# Fitting a nanobody to Yarrowia ubiquitin-related modifier 1

A tryptophan sits on a helix of ubiquitin-related modifier 1 from Yarrowia, offering a broad aromatic surface beside a short loop. Our binder for this site is a 116-residue nanobody. All structures and binding effects here are computed, and only experiments could confirm them.

Target sequence: MQITVEFSGGLETAFDGNKKHVLDVPEGSSVNWLLHHMVETLMPDHKREEGKNIFLQDESVRPGVLVLINDSDWELEGEDQYILQPRDVIIFASTLHGG

Starting nanobody: QVQLVESGGGLVQPRGSLRLSCAASGFTVRHAVMSWYRQAPGKEREMVSTIGDGGGGENYSDSVKGRFTISRDNAKNTVYLHMNSLKPEDTAVYYCNAHYYSGNPWGQGTQVTVSS

Numbering is sequential along each chain, without an antibody numbering scheme. The tryptophan is target Trp33, on a helix with Asn32, His36, His37 and Glu40. The loop runs from Pro26 to Ser30, with Gln81 and Ile83 nearby. All mutations are in the nanobody, whose binding loops are CDR1, CDR2 and CDR3. Each mutant is compared with the parent sequence, the best design up to that point.

## CDR1 and CDR2 at the target's loops

Problem: In CDR1, Val33 rests against target Pro26 and Ser29. What does V33P do?

Solution: It is predicted to be very harmful, leaving no reliable binding pose. Proline is also small and nonpolar, but it restricts the backbone and removes an amide hydrogen, which may distort this position.

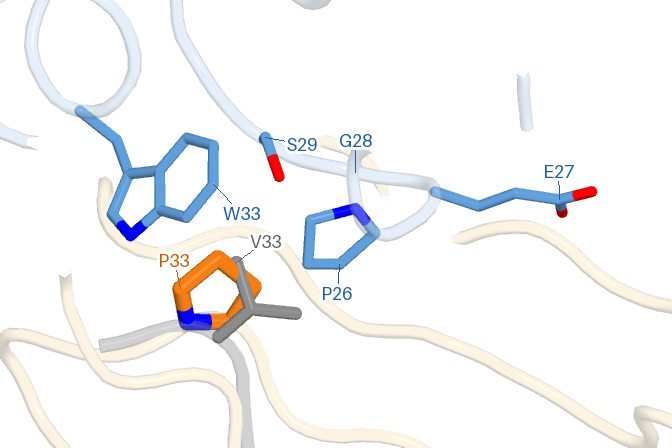
V33P near target Pro26, Ser29 and Trp33, with the old side chain gray, the new one orange and target residues blue. The close-ups each come from a single predicted structure, whose polar contacts are dashed; the discussion ignores those that don't recur across predictions.

Problem: In CDR2, Gly54 has no consistent target contact and Gly57 grazes target Gly28. How do G54L and G57V fare together?

Solution: Computed binding goes up. Leu54 lies against target Ser30 and Gln81, and Val57 against Ile83. The added nonpolar contact probably outweighs the loss of hydrogen bonds from Asn59 to target Glu27 and from Ser102 to target Glu40. Both mutations enter the parent sequence.

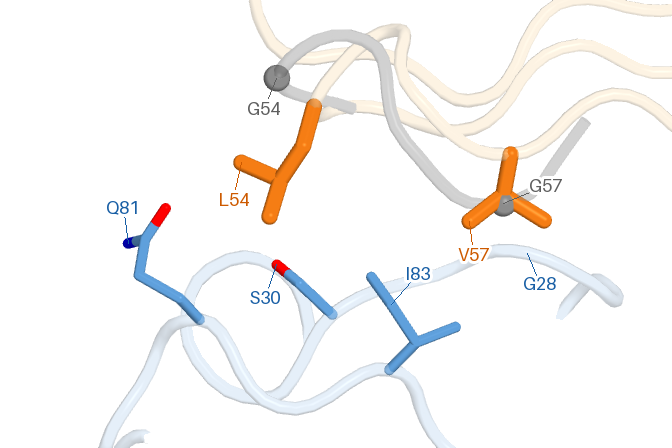
G54L and G57V beside target Gly28, Ser30, Gln81 and Ile83.

## CDR2 and CDR3 around the tryptophan

Problem: Asn59 in CDR2 now only brushes target Glu27, while Ser102 in CDR3 leans on target Glu40. What about N59E with S102G?

Solution: The pair is predicted to destabilize the complex greatly, and no dependable pose emerges. Glu59 on the binder could repel target Glu27, while glycine removes the side chain facing Glu40. Either might be responsible.

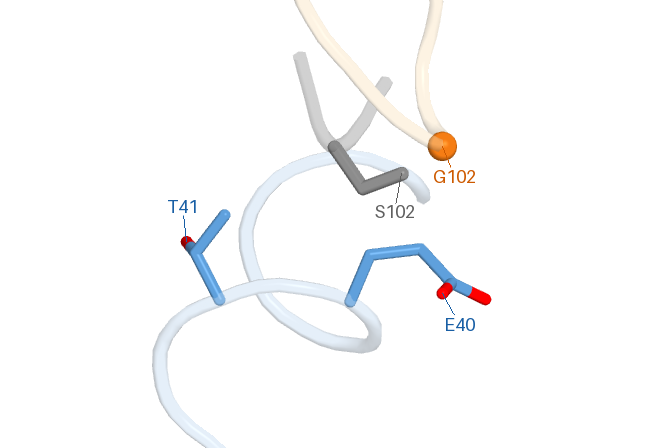
S102G beside target Glu40 and Thr41.

Problem: Asp53 in CDR2 hydrogen-bonds to the side chain and backbone of target Ser30 and rests on Trp33. Tyr100 in CDR3 just reaches that tryptophan. What follows from D53P and Y100M?

Solution: Computed binding drops sharply, with no trustworthy pose. Proline cannot reproduce aspartate's hydrogen bonds, a plausible cause, though Y100M may contribute.

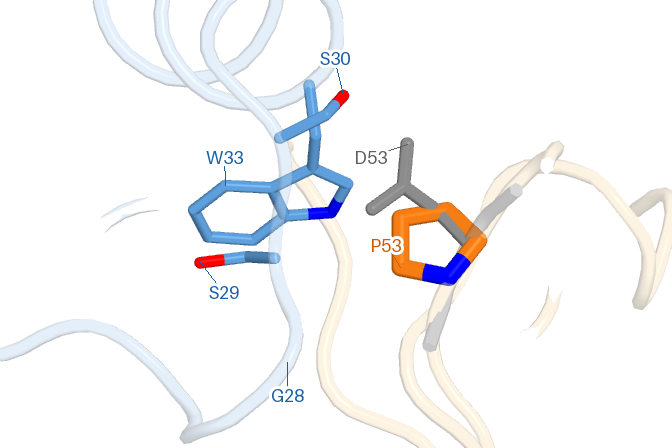
D53P overlaid on the parent's pose near target Ser30 and Trp33.

Problem: D53S puts a hydroxyl where aspartate meets target Ser30, and S102N puts an amide where serine meets target Glu40. How does this polar pair perform?

Solution: It is predicted to be strongly harmful, and the placement becomes uncertain. Serine may be too short to replace Asp53, or asparagine may fit poorly beside Glu40.

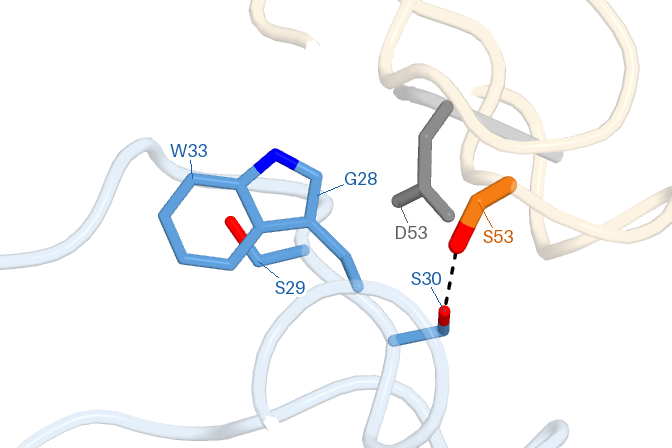
D53S near target Ser29, Ser30 and Trp33.

Problem: Tyr101 in CDR3 lies against target Trp33, His36 and Glu40, with a backbone hydrogen bond to His37. What if Y101T accompanies D53T at the Ser30 contact?

Solution: Computed binding falls steeply, without a convincing pose. Threonine probably matches neither tyrosine's broad surface nor aspartate's hydrogen-bond geometry.

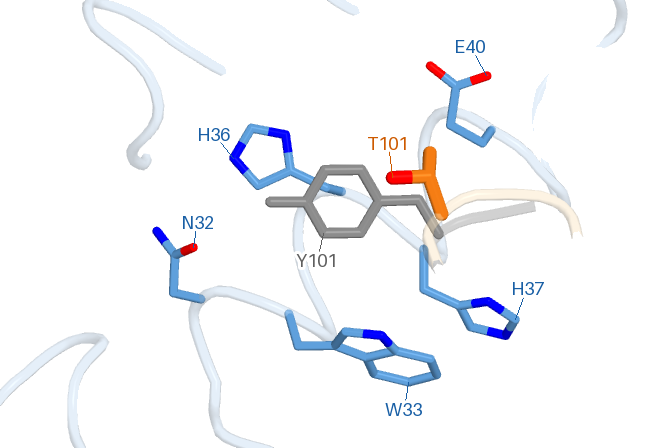
Y101T overlaid on the parent's pose near target Trp33, His36, His37 and Glu40.

Problem: Gly52 in CDR2 makes glancing contact with target Gly28. What does the extra methyl group of G52A do?

Solution: It is predicted to destabilize the complex severely. Yet Ala52 settles against Gly28, and Ser102 regains its hydrogen bond to target Glu40, so the contacts do not explain the result. The loop may need glycine's backbone freedom.

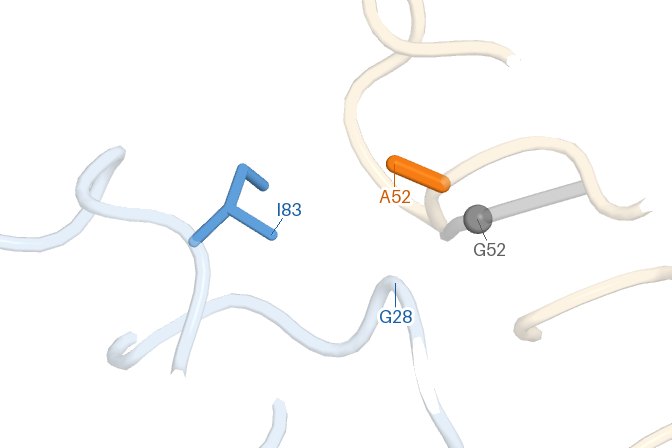
G52A near target Gly28 and Ile83.

Problem: His99 in CDR3 rests on target Pro26, and its backbone hydrogen-bonds to Trp33. How does another ring, H99F, compare?

Solution: Computed binding goes down. Phe99 keeps the same contacts, leaving the cause unclear. Histidine's smaller, polar ring may suit the surroundings better.

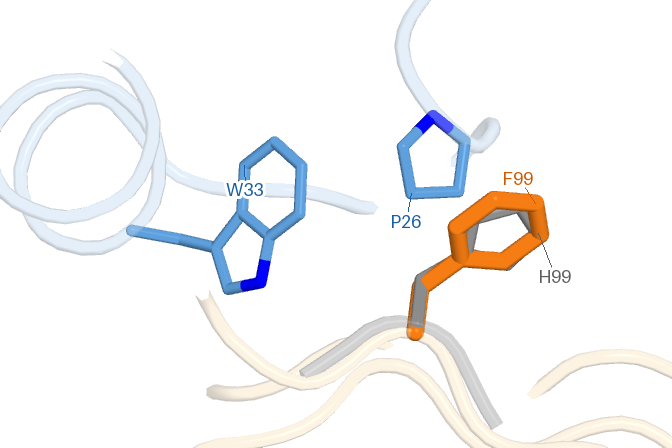
H99F beside target Pro26 and Trp33.

Problem: D53P again replaces the partner of target Ser30, now with Y100D where tyrosine skims target Trp33. What is the effect?

Solution: This mutant is predicted to be very harmful and has no credible pose. Losing Asp53's hydrogen bonds could explain both D53P mutants, but neither isolates that change.

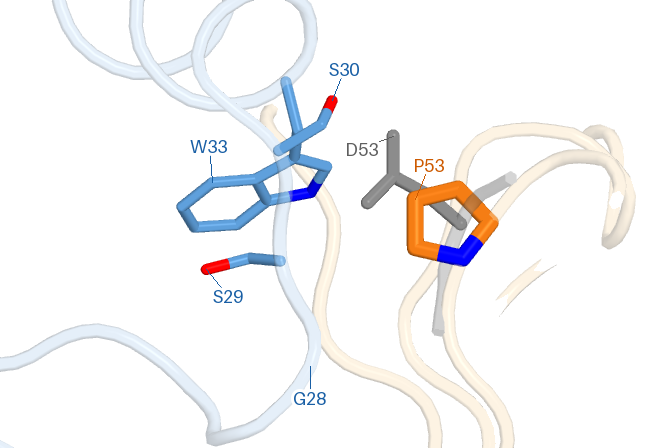
D53P overlaid on the parent's pose beside target Gly28, Ser29, Ser30 and Trp33.

## The loop contacts and their edges

Problem: Val33 meets target Pro26 and Ser29, and Val57 meets target Ile83. What happens with the larger residues of V33M and V57W?

Solution: Computed binding plunges, and the nanobody cannot be placed reliably. One or both side chains may overfill a space that suits valine.

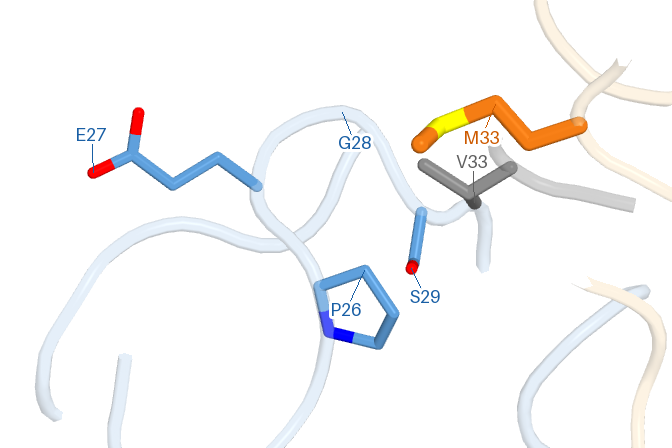
V33M near target Pro26, Glu27, Gly28 and Ser29.

Problem: Gly55 in CDR2 makes no lasting contact with the target. What does G55R bring?

Solution: It is predicted to stabilize the complex. Arg55 only grazes target Gln81, but Leu54 shifts from target Ser30 and Gln81 to Asn32, and Ser102 recovers its hydrogen bond to target Glu40. The benefit may come from this wider adjustment. G55R joins the parent sequence.

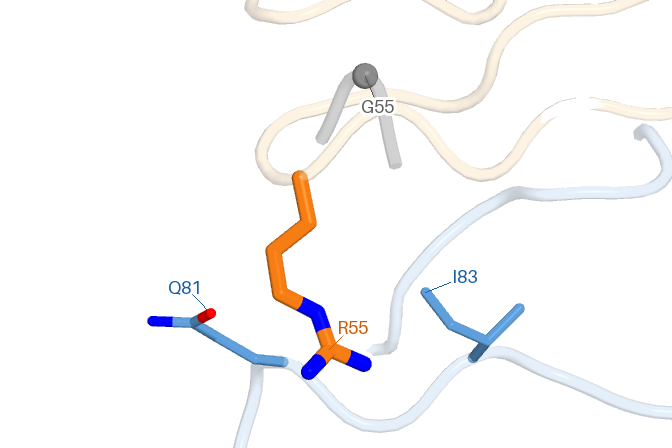
G55R near target Gln81 and Ile83.

Problem: Thr50 in CDR2 lightly touches target Glu27, while Ser102 both leans on and hydrogen-bonds to target Glu40. How do T50P and S102G fare?

Solution: They are predicted to be highly harmful, giving no dependable pose. Proline could disturb the strand leading into CDR2, and glycine lacks the hydroxyl that suits Glu40.

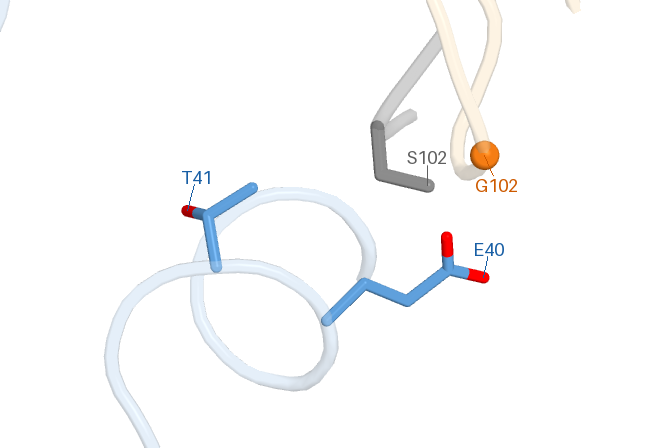
S102G overlaid on the parent's pose near target Glu40 and Thr41.

## Along the helix and its flanks

Problem: D53N swaps an acid for an amide at target Ser30, and Y101H changes the ring lying against target Trp33, His36 and Glu40. What do these close analogues do?

Solution: Computed binding goes far down, with no reliable pose. Asparagine may accept hydrogen bonds less effectively than aspartate, and histidine may cover too little of the helix. Their effects cannot be separated.

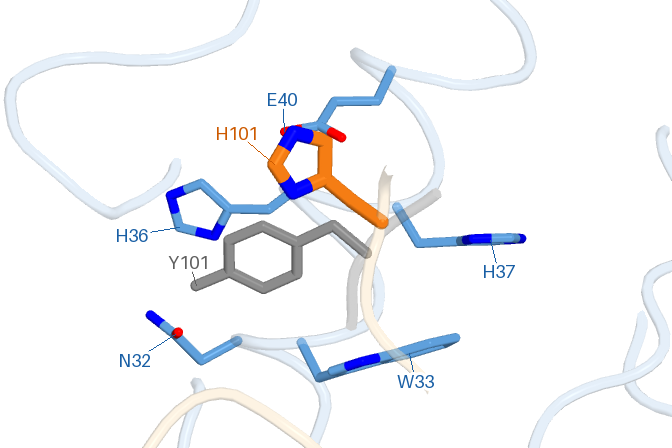
Y101H overlaid on the parent's pose beside target Trp33, His36, His37 and Glu40.

Problem: His31 in CDR1 brushes target Trp33, and Gly103 in CDR3 has no regular target contact. What comes of H31K with G103L?

Solution: The pair is predicted to be helpful. Lys31 lightly touches target Trp33 and Glu59, while Leu103 makes no consistent contact. Charge attraction to Glu59 or a steadier CDR3 might contribute, but the contacts reveal little. Both mutations pass into the parent sequence.

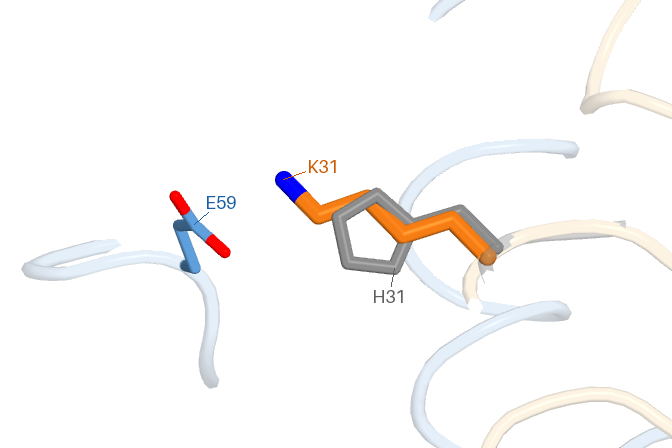
H31K near target Glu59.

Problem: Asn59 now rests on target Glu27, and His99 contacts target Pro26 and Trp33. How about N59K with H99V?

Solution: This combination is predicted to destabilize the complex greatly, leaving its pose uncertain. Lysine might be expected to attract Glu27, but its length may not fit, or valine may poorly replace histidine against Pro26.

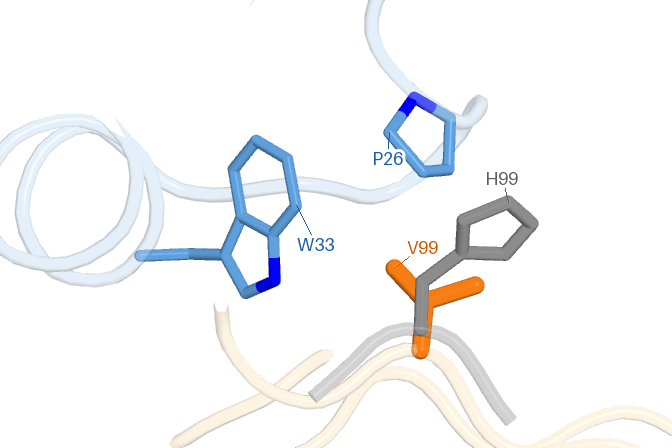
H99V beside target Pro26 and Trp33.

Problem: Tyr100 skims target Trp33 and Glu40. Ser102 rests on that glutamate, hydrogen-bonding through both side chain and backbone. What do Y100W and S102K change?

Solution: Computed binding declines. Trp100 only brushes target Trp33, and Lys102 lies against Glu40 without the hydrogen bonds. Opposite charge may not compensate for serine's close fit, although Y100W could share the responsibility.

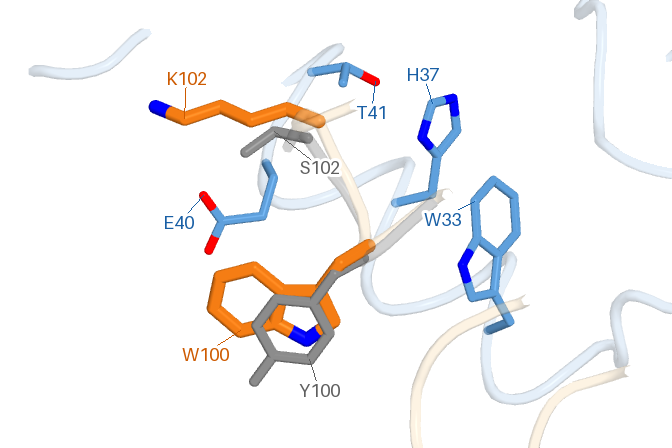
Y100W and S102K near target Trp33, His37, Glu40 and Thr41.

Problem: In the current parent sequence, Arg55 hydrogen-bonds to target Gln81. Does R55K make a difference?

Solution: It is predicted to be harmless, with essentially no change. Lys55 rests against Gln81 without that hydrogen bond, suggesting that a long, positively charged side chain is enough. The parent sequence keeps arginine.

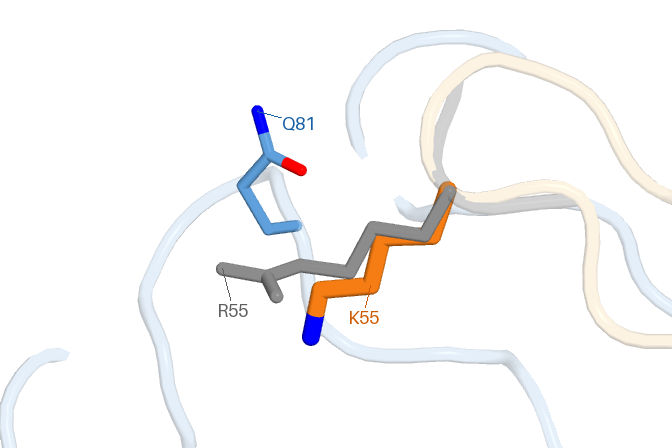
R55K beside target Gln81.

Problem: Asp53 contacts target Ser30 and Trp33, while His99 contacts target Pro26 and Trp33. How do the more hydrophobic D53L and H99W perform?

Solution: Computed binding falls heavily, and no convincing pose appears. Leucine's side chain cannot hydrogen-bond to Ser30, and tryptophan may crowd Pro26.

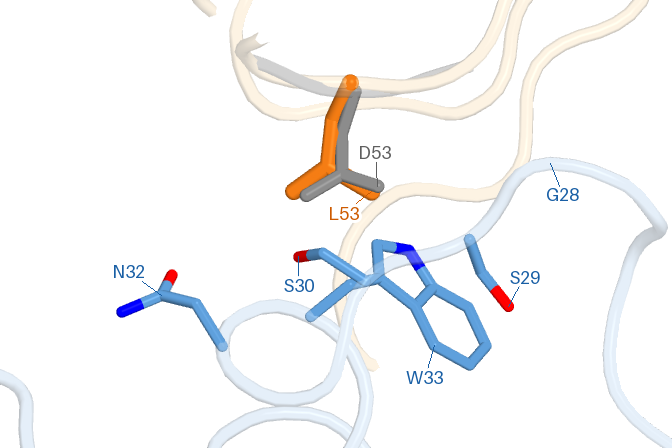
D53L overlaid on the parent's pose near target Ser30, Asn32 and Trp33.

## The whole interface

The best design carries H31K, G54L, G55R, G57V and G103L. It is predicted to bind far better than the starting nanobody, with a confidently modelled interface.

Its sequence: QVQLVESGGGLVQPRGSLRLSCAASGFTVRKAVMSWYRQAPGKEREMVSTIGDLRGVENYSDSVKGRFTISRDNAKNTVYLHMNSLKPEDTAVYYCNAHYYSLNPWGQGTQVTVSS

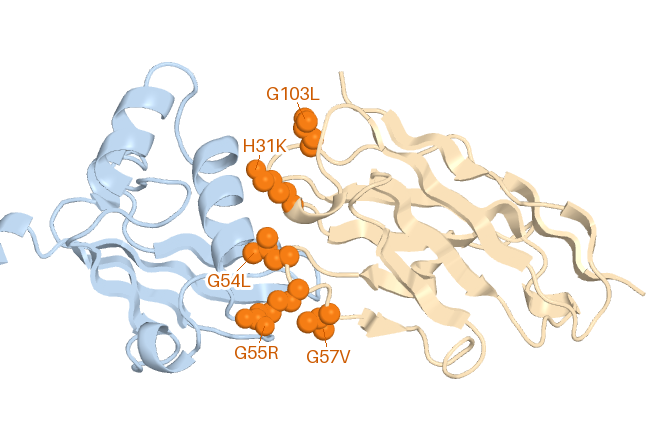
The whole complex, with the target pale blue, the binder pale orange and side chains that differ from the start shown as orange spheres.

The predictions favor keeping the contacts around target Trp33. On the binder, that means an aspartate at 53 to hydrogen-bond with target Ser30, a broad tyrosine at 101 against the helix, and a small serine at 102 for target Glu40. Asn59 remains beside target Glu27. These positions were changed only in pairs, so their individual importance is inferred. Single mutations give more direct support for Val33 and His99 beside target Pro26, and for Gly52 beside target Gly28.

At the edges, the predictions favor nonpolar Leu54 and Val57 against target Asn32 and Ile83, and arginine or lysine at 55 near target Gln81. Lys31 and Leu103 are favored as a pair. They argue against the prolines tried in the binding loops, extra bulk at 33, 52 or 99, and trading well-placed hydrogen bonds for charge or hydrophobic surface alone.